The binder covered a mixed surface on a DUF1798 domain-containing protein from Staphylococcus: a patch of aromatic side chains, bordered by acidic residues on helices and by a loop rich in polar and basic groups.

Target sequence: MDTMLINDLINELHTIEDRYNIVKNSETNYDFYEVVYPYSQAIDTKLENLIKLKPQIIQLSYMNANKFDLLIKSYKELSVDCHFYRTSKKLFNEKLKAVNYDLNYIYQTIEG

The starting design was a 64-residue minibinder, with two helices joined by an aspartate-rich loop.

Starting sequence: QITEEELYKLAEALIEEFDKLSDDADDDDDDDDDDDDADEELASIFTAALMLILDMMRAVEKQQ

The two are predicted to dock like this:
């Protein structure tokens, strides 16, 4: 199972968090067509590759199909929400922590 | 047969409408600048709508 993809997605959360911090500091949304859409496409492509690993990932002790589907949904939401000033800080950070936790679990579990 | 351009213009209109609805008319004053804004339900609907539009744009692109 390819751990490089999982690690890449974990590292990409830093970009997501950085964009959100920029938005909150500037009080200015990113441009939807020039920034949000291309970024969302790039993230969707990475997530499609992770989805190909779903049959293996859901066999891990603390994973199942519902948790995996929620992980994918949450990651996509983060990749969009980070671009808008009015995104709730509390909800964004809670989702970011949950996605980070799940990806690190998957990474550490298949590494061994 | 909706096009990618029509979809992104719809998204831009949605973003503009959300800014108007969640903008307390006087938030330039001394307003509650960081309450996890009153309407988490409105924020959830906004995210879901944008996600749907983005999914549709990606699907239209793949048809080509």
């Amino acid at each position: 199972m390819d751990t490089m993809l999982i690690n890449d997605l974990i590292n990409e959360l830093h970009t997501i968090e950085d964009r959100y911090n920029i938005v909150k500091n500037s009080e200015t949304n990113y441009d939807f067509y020039e920034v949000v859409y291309p970024y969302s496409q790039a993230i969707d492509t990475k997530l499609e590759n992770l989805i190909k690993l779903k049959p293996q990932i859901i066999q891990l002790s603390y994973m199942n199909a519902n948790k995996f589907d929620l992980l994918i949904k949450s990651y996509k939401e983060l990749s969009v929400d980070c671009h808008f000033y009015r995104t709730s800080k509390k909800l964004f950070n809670e989702k970011l922590k949950a996605v980070n936790y799940d990806l690190n679990y998957i990474y550490q579990t298949i590494e061994g | 047969q909706i096009t990618e351009e029509e979809l992104y213009k719809l998204a831009e209109a949605l973003i503009e409408e959300f800014d108007k609805l969640s903008d307390d008319a006087d938030d330039d004053d001394d307003d509650d600048d960081d309450d996890d804004d009153a309407d988490e339900e409105l924020a959830s609907i906004f995210t879901a709508a944008l996600m749907l539009i983005l999914d549709m744009m990606r699907a239209v692109e793949k048809q080509q």

All structures and binding effects described here were computed, and none was measured. Each round applied one or more swaps to the incumbent, the best binder so far.

## Round 1: A43Q

Ala43, in the binder's second helix, had no lasting contact with the target. With A43Q, predicted affinity increased greatly, and this design became the incumbent. Gln43 lay against target Thr87 and Leu91 and hydrogen-bonded to the Ser88 backbone. Its longer, polar side chain probably bridged a gap that alanine could not.

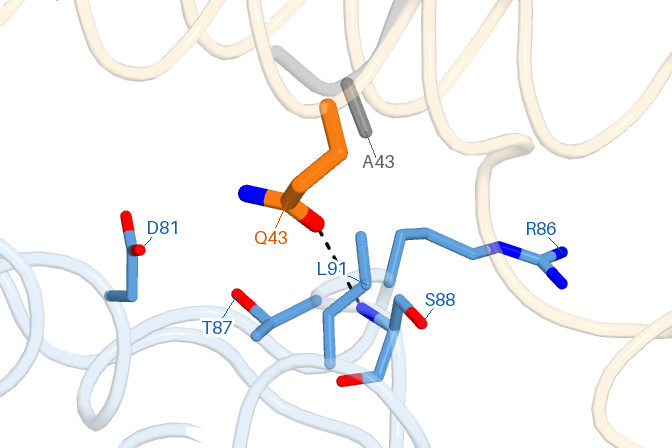
A43Q beside target Asp81, Thr87, Ser88 and Leu91, with the old side chain gray, the new one orange and target residues blue. In every panel, a dashed line is a polar contact in that particular model; the text follows the consensus of the predictions, so the two can differ.

## Round 2: D34S

D34S replaced a binder loop aspartate that had no regular partner. Predicted binding was essentially unchanged, and the incumbent stayed. Serine found no partner either, which likely explains the indifference.

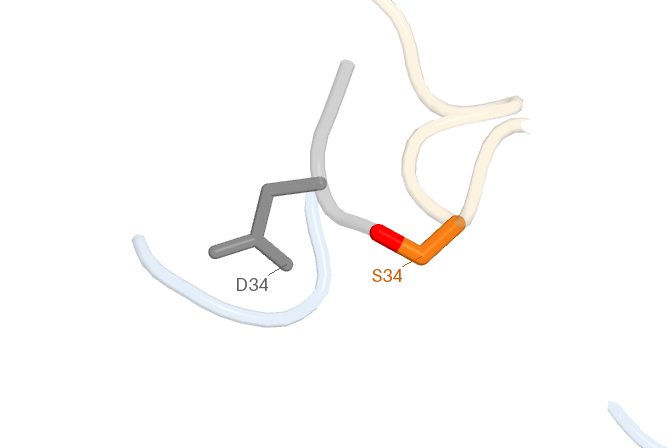
D34S, with the old binder laid onto the new pose and no target residue near enough to draw.

## Round 3: A11L

A11L enlarged a first-helix alanine that rested against target Phe32. The predicted effect was strongly negative. Leucine still touched the ring, but the binder shifted, separating its Ile15 from Phe32 and its Asp19 from target Asn29. The space seemed to fit only a small side chain.

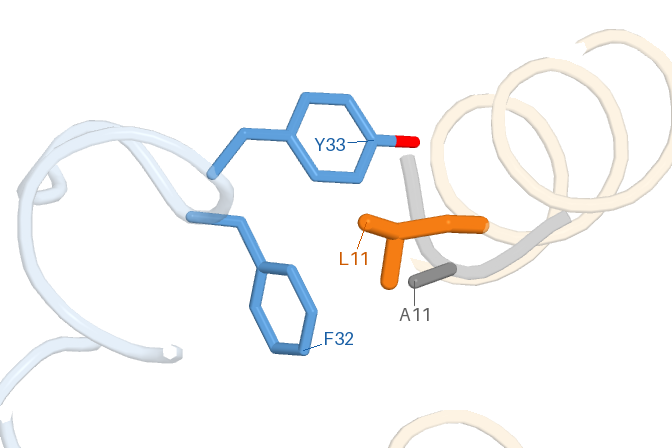
A11L beside target Phe32 and Tyr33.

## Round 4: E4M, D23E, M51L

Binder Glu4 grazed target Tyr33 and Tyr37, Asp23 formed a salt bridge with target Arg86, and Met51 touched target Lys76 and Val80. The triple swap ranked higher and became the incumbent.

Met4 settled against Tyr37, Glu23 only brushed Arg86, and Leu51 met target Lys76 and Glu77. Better nonpolar packing on Tyr37 may have helped, although no swap was tested alone.

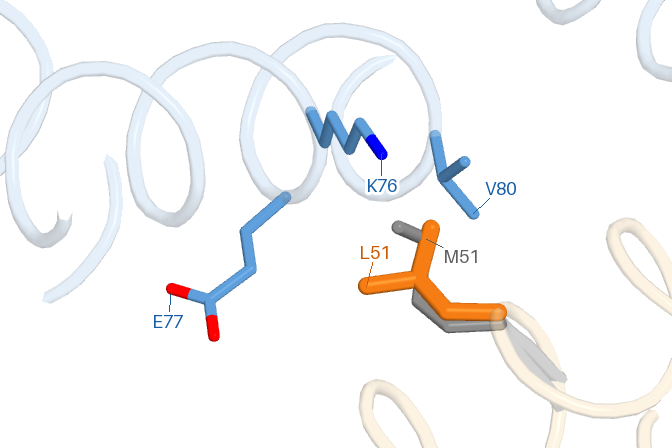
M51L beside target Lys76, Glu77 and Val80.

## Round 5: I15V, F46M, L54D

Binder Ile15 contacted target Phe32 and Phe84, Phe46 also met Phe84, and Leu54 sat among target Phe32, Tyr37, Ser40 and Val80. Swapping all three sharply reduced predicted binding.

Val15 kept only Phe84, and Met46 lost steady contact. Asp54 hydrogen-bonded to Ser40 and paired with target Lys76, but left Phe32 and Val80 and lay near the negative target Asp44. Thinner hydrophobic packing and charge repulsion could both have contributed.

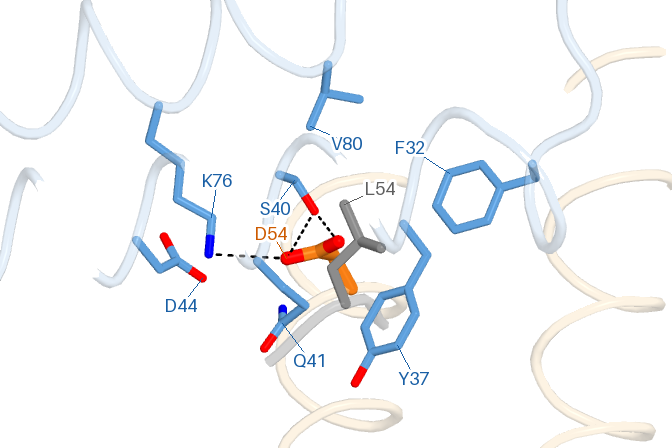
L54D among target Phe32, Tyr37, Ser40, Asp44, Lys76 and Val80.

## Round 6: S22V, D30G, R58K

Binder Ser22 touched target Arg86, Asp30 had no steady partner, and Arg58 formed salt bridges with target Asp44 and Glu48. The variant ranked about level with the incumbent and was not kept. Val22 still met Arg86, and Lys58 preserved the bridges, suggesting that either positive side chain could serve.

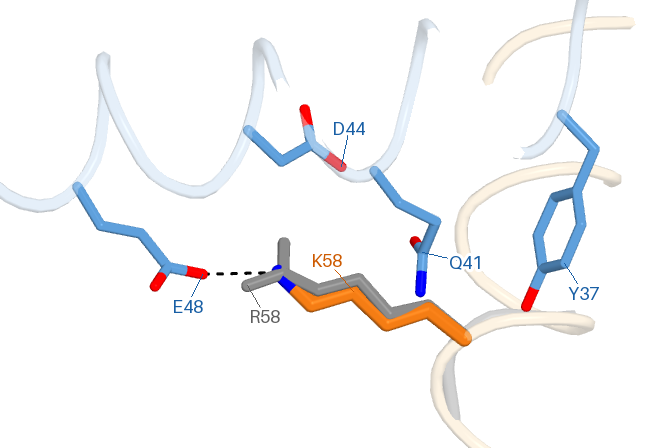
R58K beside target Gln41, Asp44 and Glu48.

## Round 7: E23A

E23A shortened a first-helix glutamate that only skimmed target Arg86. The predicted effect was roughly neutral, so Glu23 remained. Alanine skimmed Arg86 too, and the lost charge had apparently contributed little.

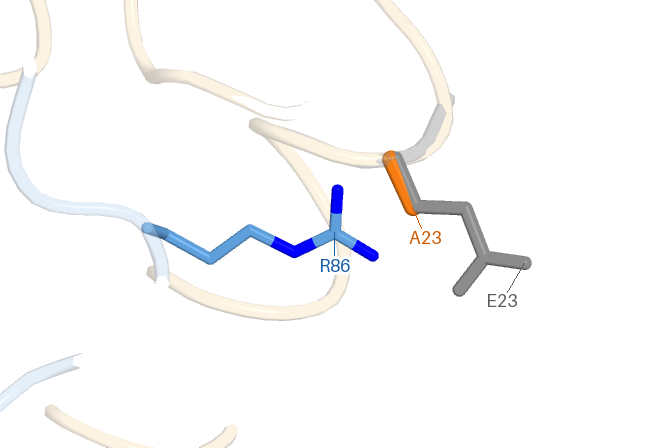
E23A beside target Arg86.

## Round 8: Y8I, D36W, Q43N

Binder Tyr8 lay against target Phe32 and Tyr33, Asp36 bonded to target Tyr85 and Arg86, and Gln43 reached target Asp81, Thr87, Ser88 and Leu91. Predicted affinity hardly moved with these swaps, and the incumbent held.

Ile8 retained only Tyr33, and Trp36 made no lasting contact. Asn43 lost the Asp81 hydrogen bond but kept the other partners, so the shorter amide may have done much of glutamine's job.

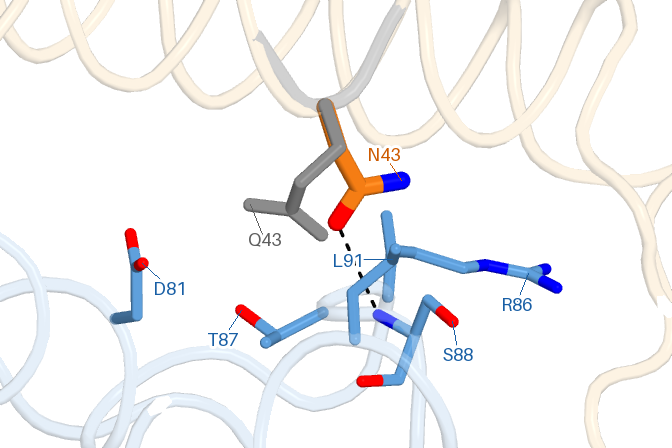
Q43N beside target Asp81, Thr87, Ser88 and Leu91.

## Round 9: M57W

Met57, in the binder's second helix, nestled against target Phe32 and Tyr37. M57W caused a large decrease in predicted affinity. Tryptophan met target Tyr33 and Tyr37 but left Phe32, while binder Met4 lost Tyr37 and Tyr8 lost Phe32. The rigid, bulky ring probably disrupted a cluster that flexible methionine could fit.

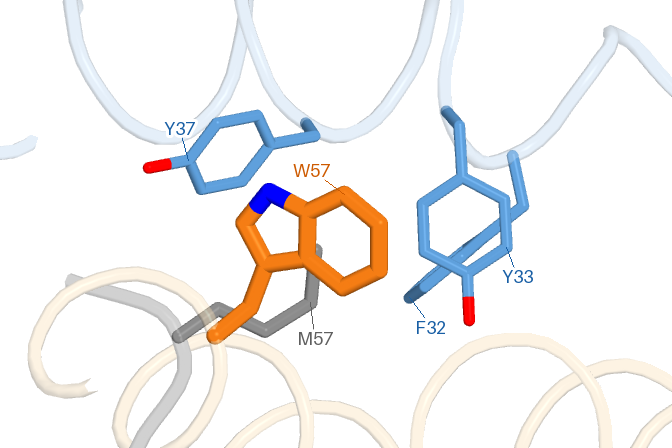
M57W beside target Phe32, Tyr33 and Tyr37.

## Round 10: S22V

S22V returned alone, replacing the first-helix serine that touched target Arg86. Predicted binding was about the same, and serine stayed. Valine made the same contact, implying that the hydroxyl was dispensable.

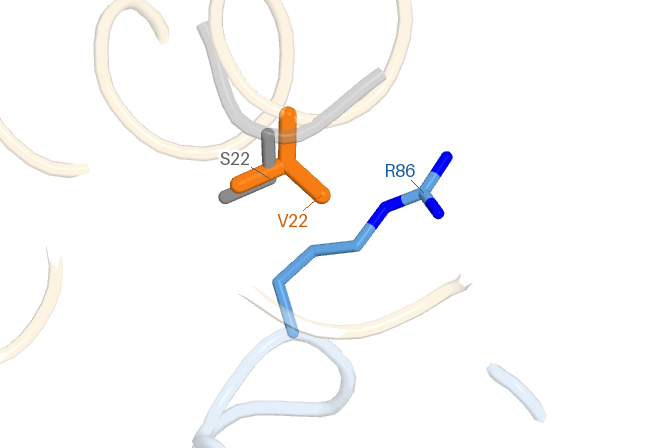
S22V beside target Arg86.

## Round 11: S22V, D37P, Q63N

Binder Ser22 adjoined target Arg86, and Gln63 had no steady partner. Loop residue Asp37 paired with target Lys24, touched Ser88 and hydrogen-bonded to the Lys89 backbone. The combined predicted effect was negligible, leaving the incumbent in place. Val22 still met Arg86, while neither Pro37 nor Asn63 engaged the target, so those loop contacts seemed expendable.

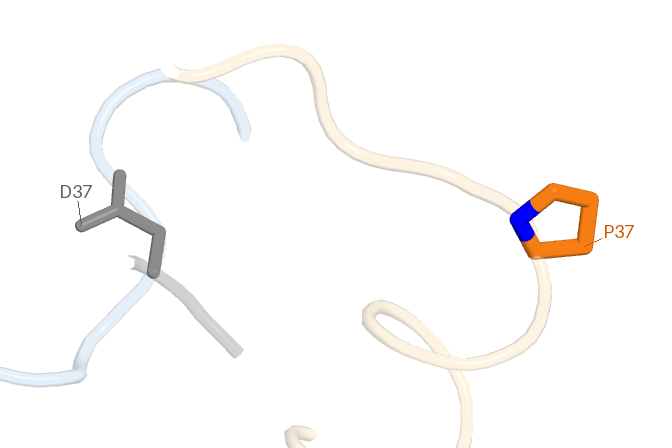
D37P, with the old binder superposed on the new pose and no target residue within drawing range.

## Round 12: A11S, D34E, D36N

Binder Ala11 touched target Phe32, Asp34 now grazed target Lys89, and Asp36 held target Tyr85 and Arg86. These swaps left predicted binding virtually unchanged and were not adopted. Ser11 stayed against Phe32, presumably small enough to fit, while Glu34 and Asn36 made no persistent contact.

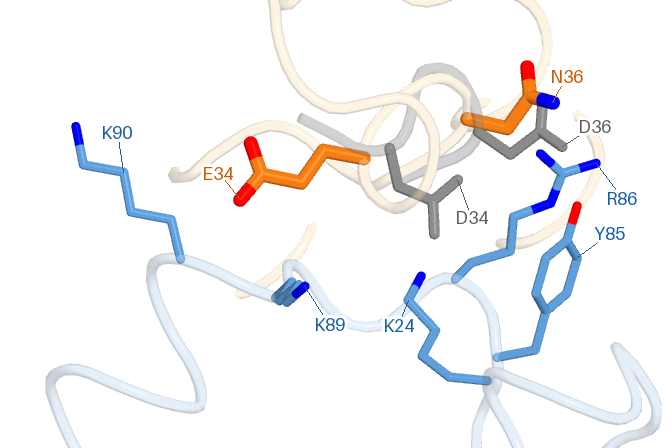
D36N and D34E with target Tyr85, Arg86 and Lys89.

## Round 13: A11E, E23L, L50Y

Binder Ala11 faced target Phe32, Glu23 brushed target Arg86, and Leu50 sat against target Phe32, Val80 and Phe84. The variant ranked far lower.

Each new residue kept those partners, and Tyr50 added target Val36. However, binder Ile15 lost Phe32 and Asp19 lost target Asn29, as with A11L. Crowding near Phe32 was plausible, whether from Glu11, Tyr50 or both.

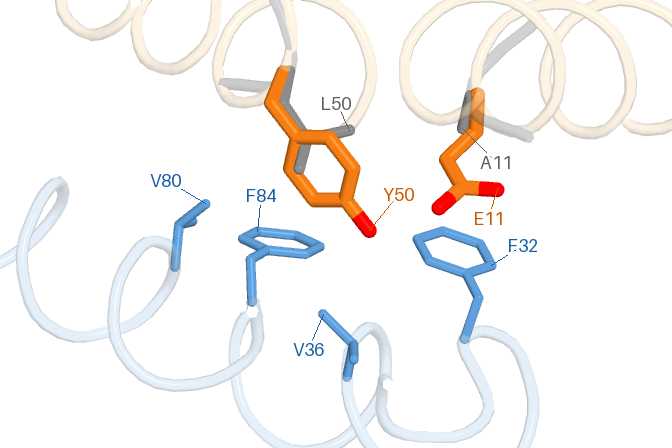
L50Y and A11E among target Phe32, Val36, Val80 and Phe84.

## Round 14: A11G, D37P, R58K

These swaps altered Ala11, against target Phe32; Asp37, beside target Lys24, Ser88 and Lys89; and Arg58, paired with target Asp44 and Glu48. Predicted affinity held roughly steady, and the incumbent remained. Gly11 only grazed Phe32, Pro37 disengaged, and Lys58 kept the salt bridges. Position 11 appeared to tolerate shrinking better than added bulk.

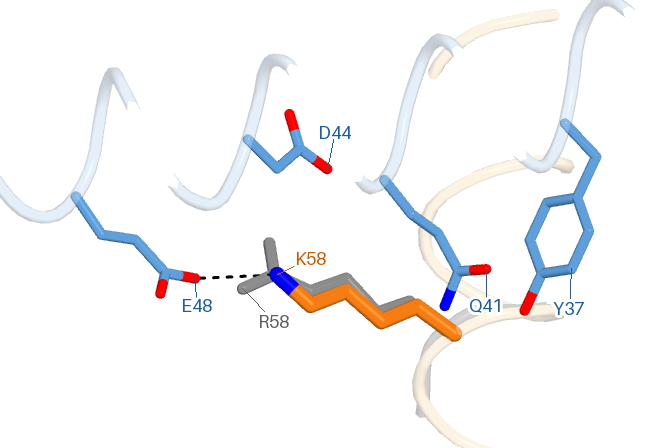
R58K with target Tyr37, Gln41, Asp44 and Glu48.

## Round 15: K9E, D36H, E40A

Binder Lys9 had no regular partner, Asp36 engaged target Tyr85 and Arg86, and Glu40 leaned on target Leu91. The variant ranked about equal and was set aside. Glu9 remained unengaged, His36 kept only a backbone hydrogen bond to Arg86, and Ala40 scarcely reached Leu91. None of the original side chains seemed essential.

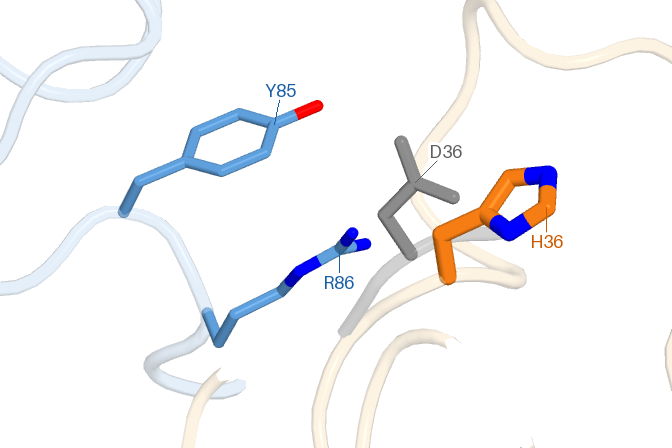
D36H beside target Tyr85 and Arg86.

## Round 16: Y8F, A11I, E40P

Binder Tyr8 touched target Phe32 and Tyr33, Ala11 shared Phe32, and Glu40 met target Leu91. Together the swaps reduced predicted binding. Phe8 kept only Tyr33, Ile11 and Pro40 retained their partners, and binder Asp19 traded target Asn29 for Tyr85 and Arg86. Bulk at position 11 was again a likely cause, though the other swaps could have contributed.

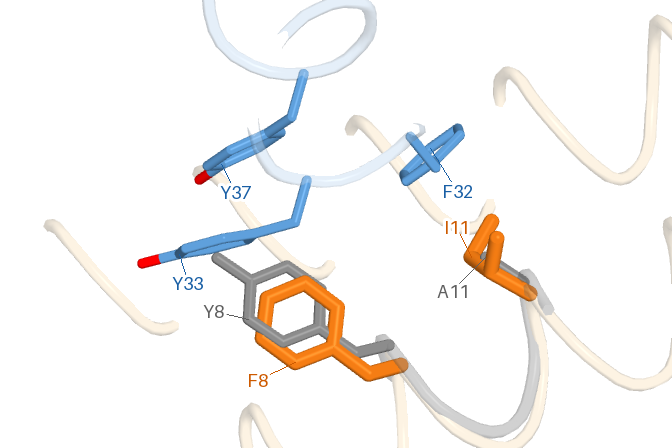
Y8F and A11I beside target Phe32, Tyr33 and Tyr37.

## The final design

The best design came from round 4. It carried E4M, D23E, A43Q and M51L, ranked far higher than the start, and had a confidently predicted interface.

Final sequence: QITMEELYKLAEALIEEFDKLSEDADDDDDDDDDDDDADEELQSIFTAALLLILDMMRAVEKQQ

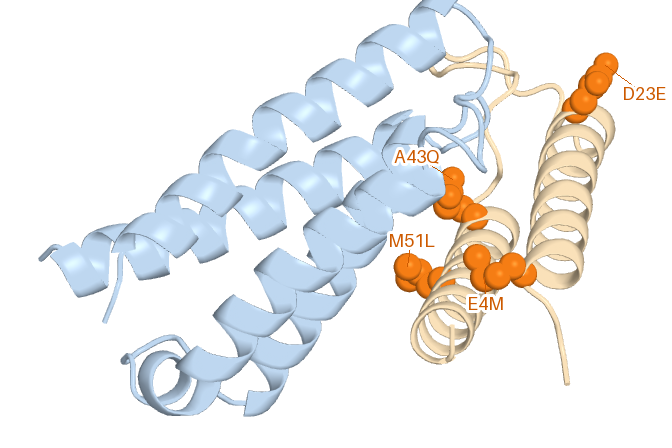
The final complex, with the target pale blue, the binder pale orange and side chains that differ from the start as orange spheres.

The predictions favored a closely fitted hydrophobic face over target Phe32, Tyr37, Val80 and Phe84, supplied by binder Ile15, Phe46, Leu50, Leu54 and Met57, with a small residue at position 11. The clearest gain came from glutamine at binder position 43, reaching target Thr87, Ser88 and Leu91, and asparagine appeared to substitute. Met4 and Leu51 belonged to a favorable combination, and either arginine or lysine at position 58 complemented target Asp44 and Glu48.

Binder positions 22 and 23 and the tested loop positions tolerated change. The predictions argued against bulk at position 11, tryptophan at 57 and, less certainly because other swaps accompanied them, tyrosine at 50 and aspartate at 54.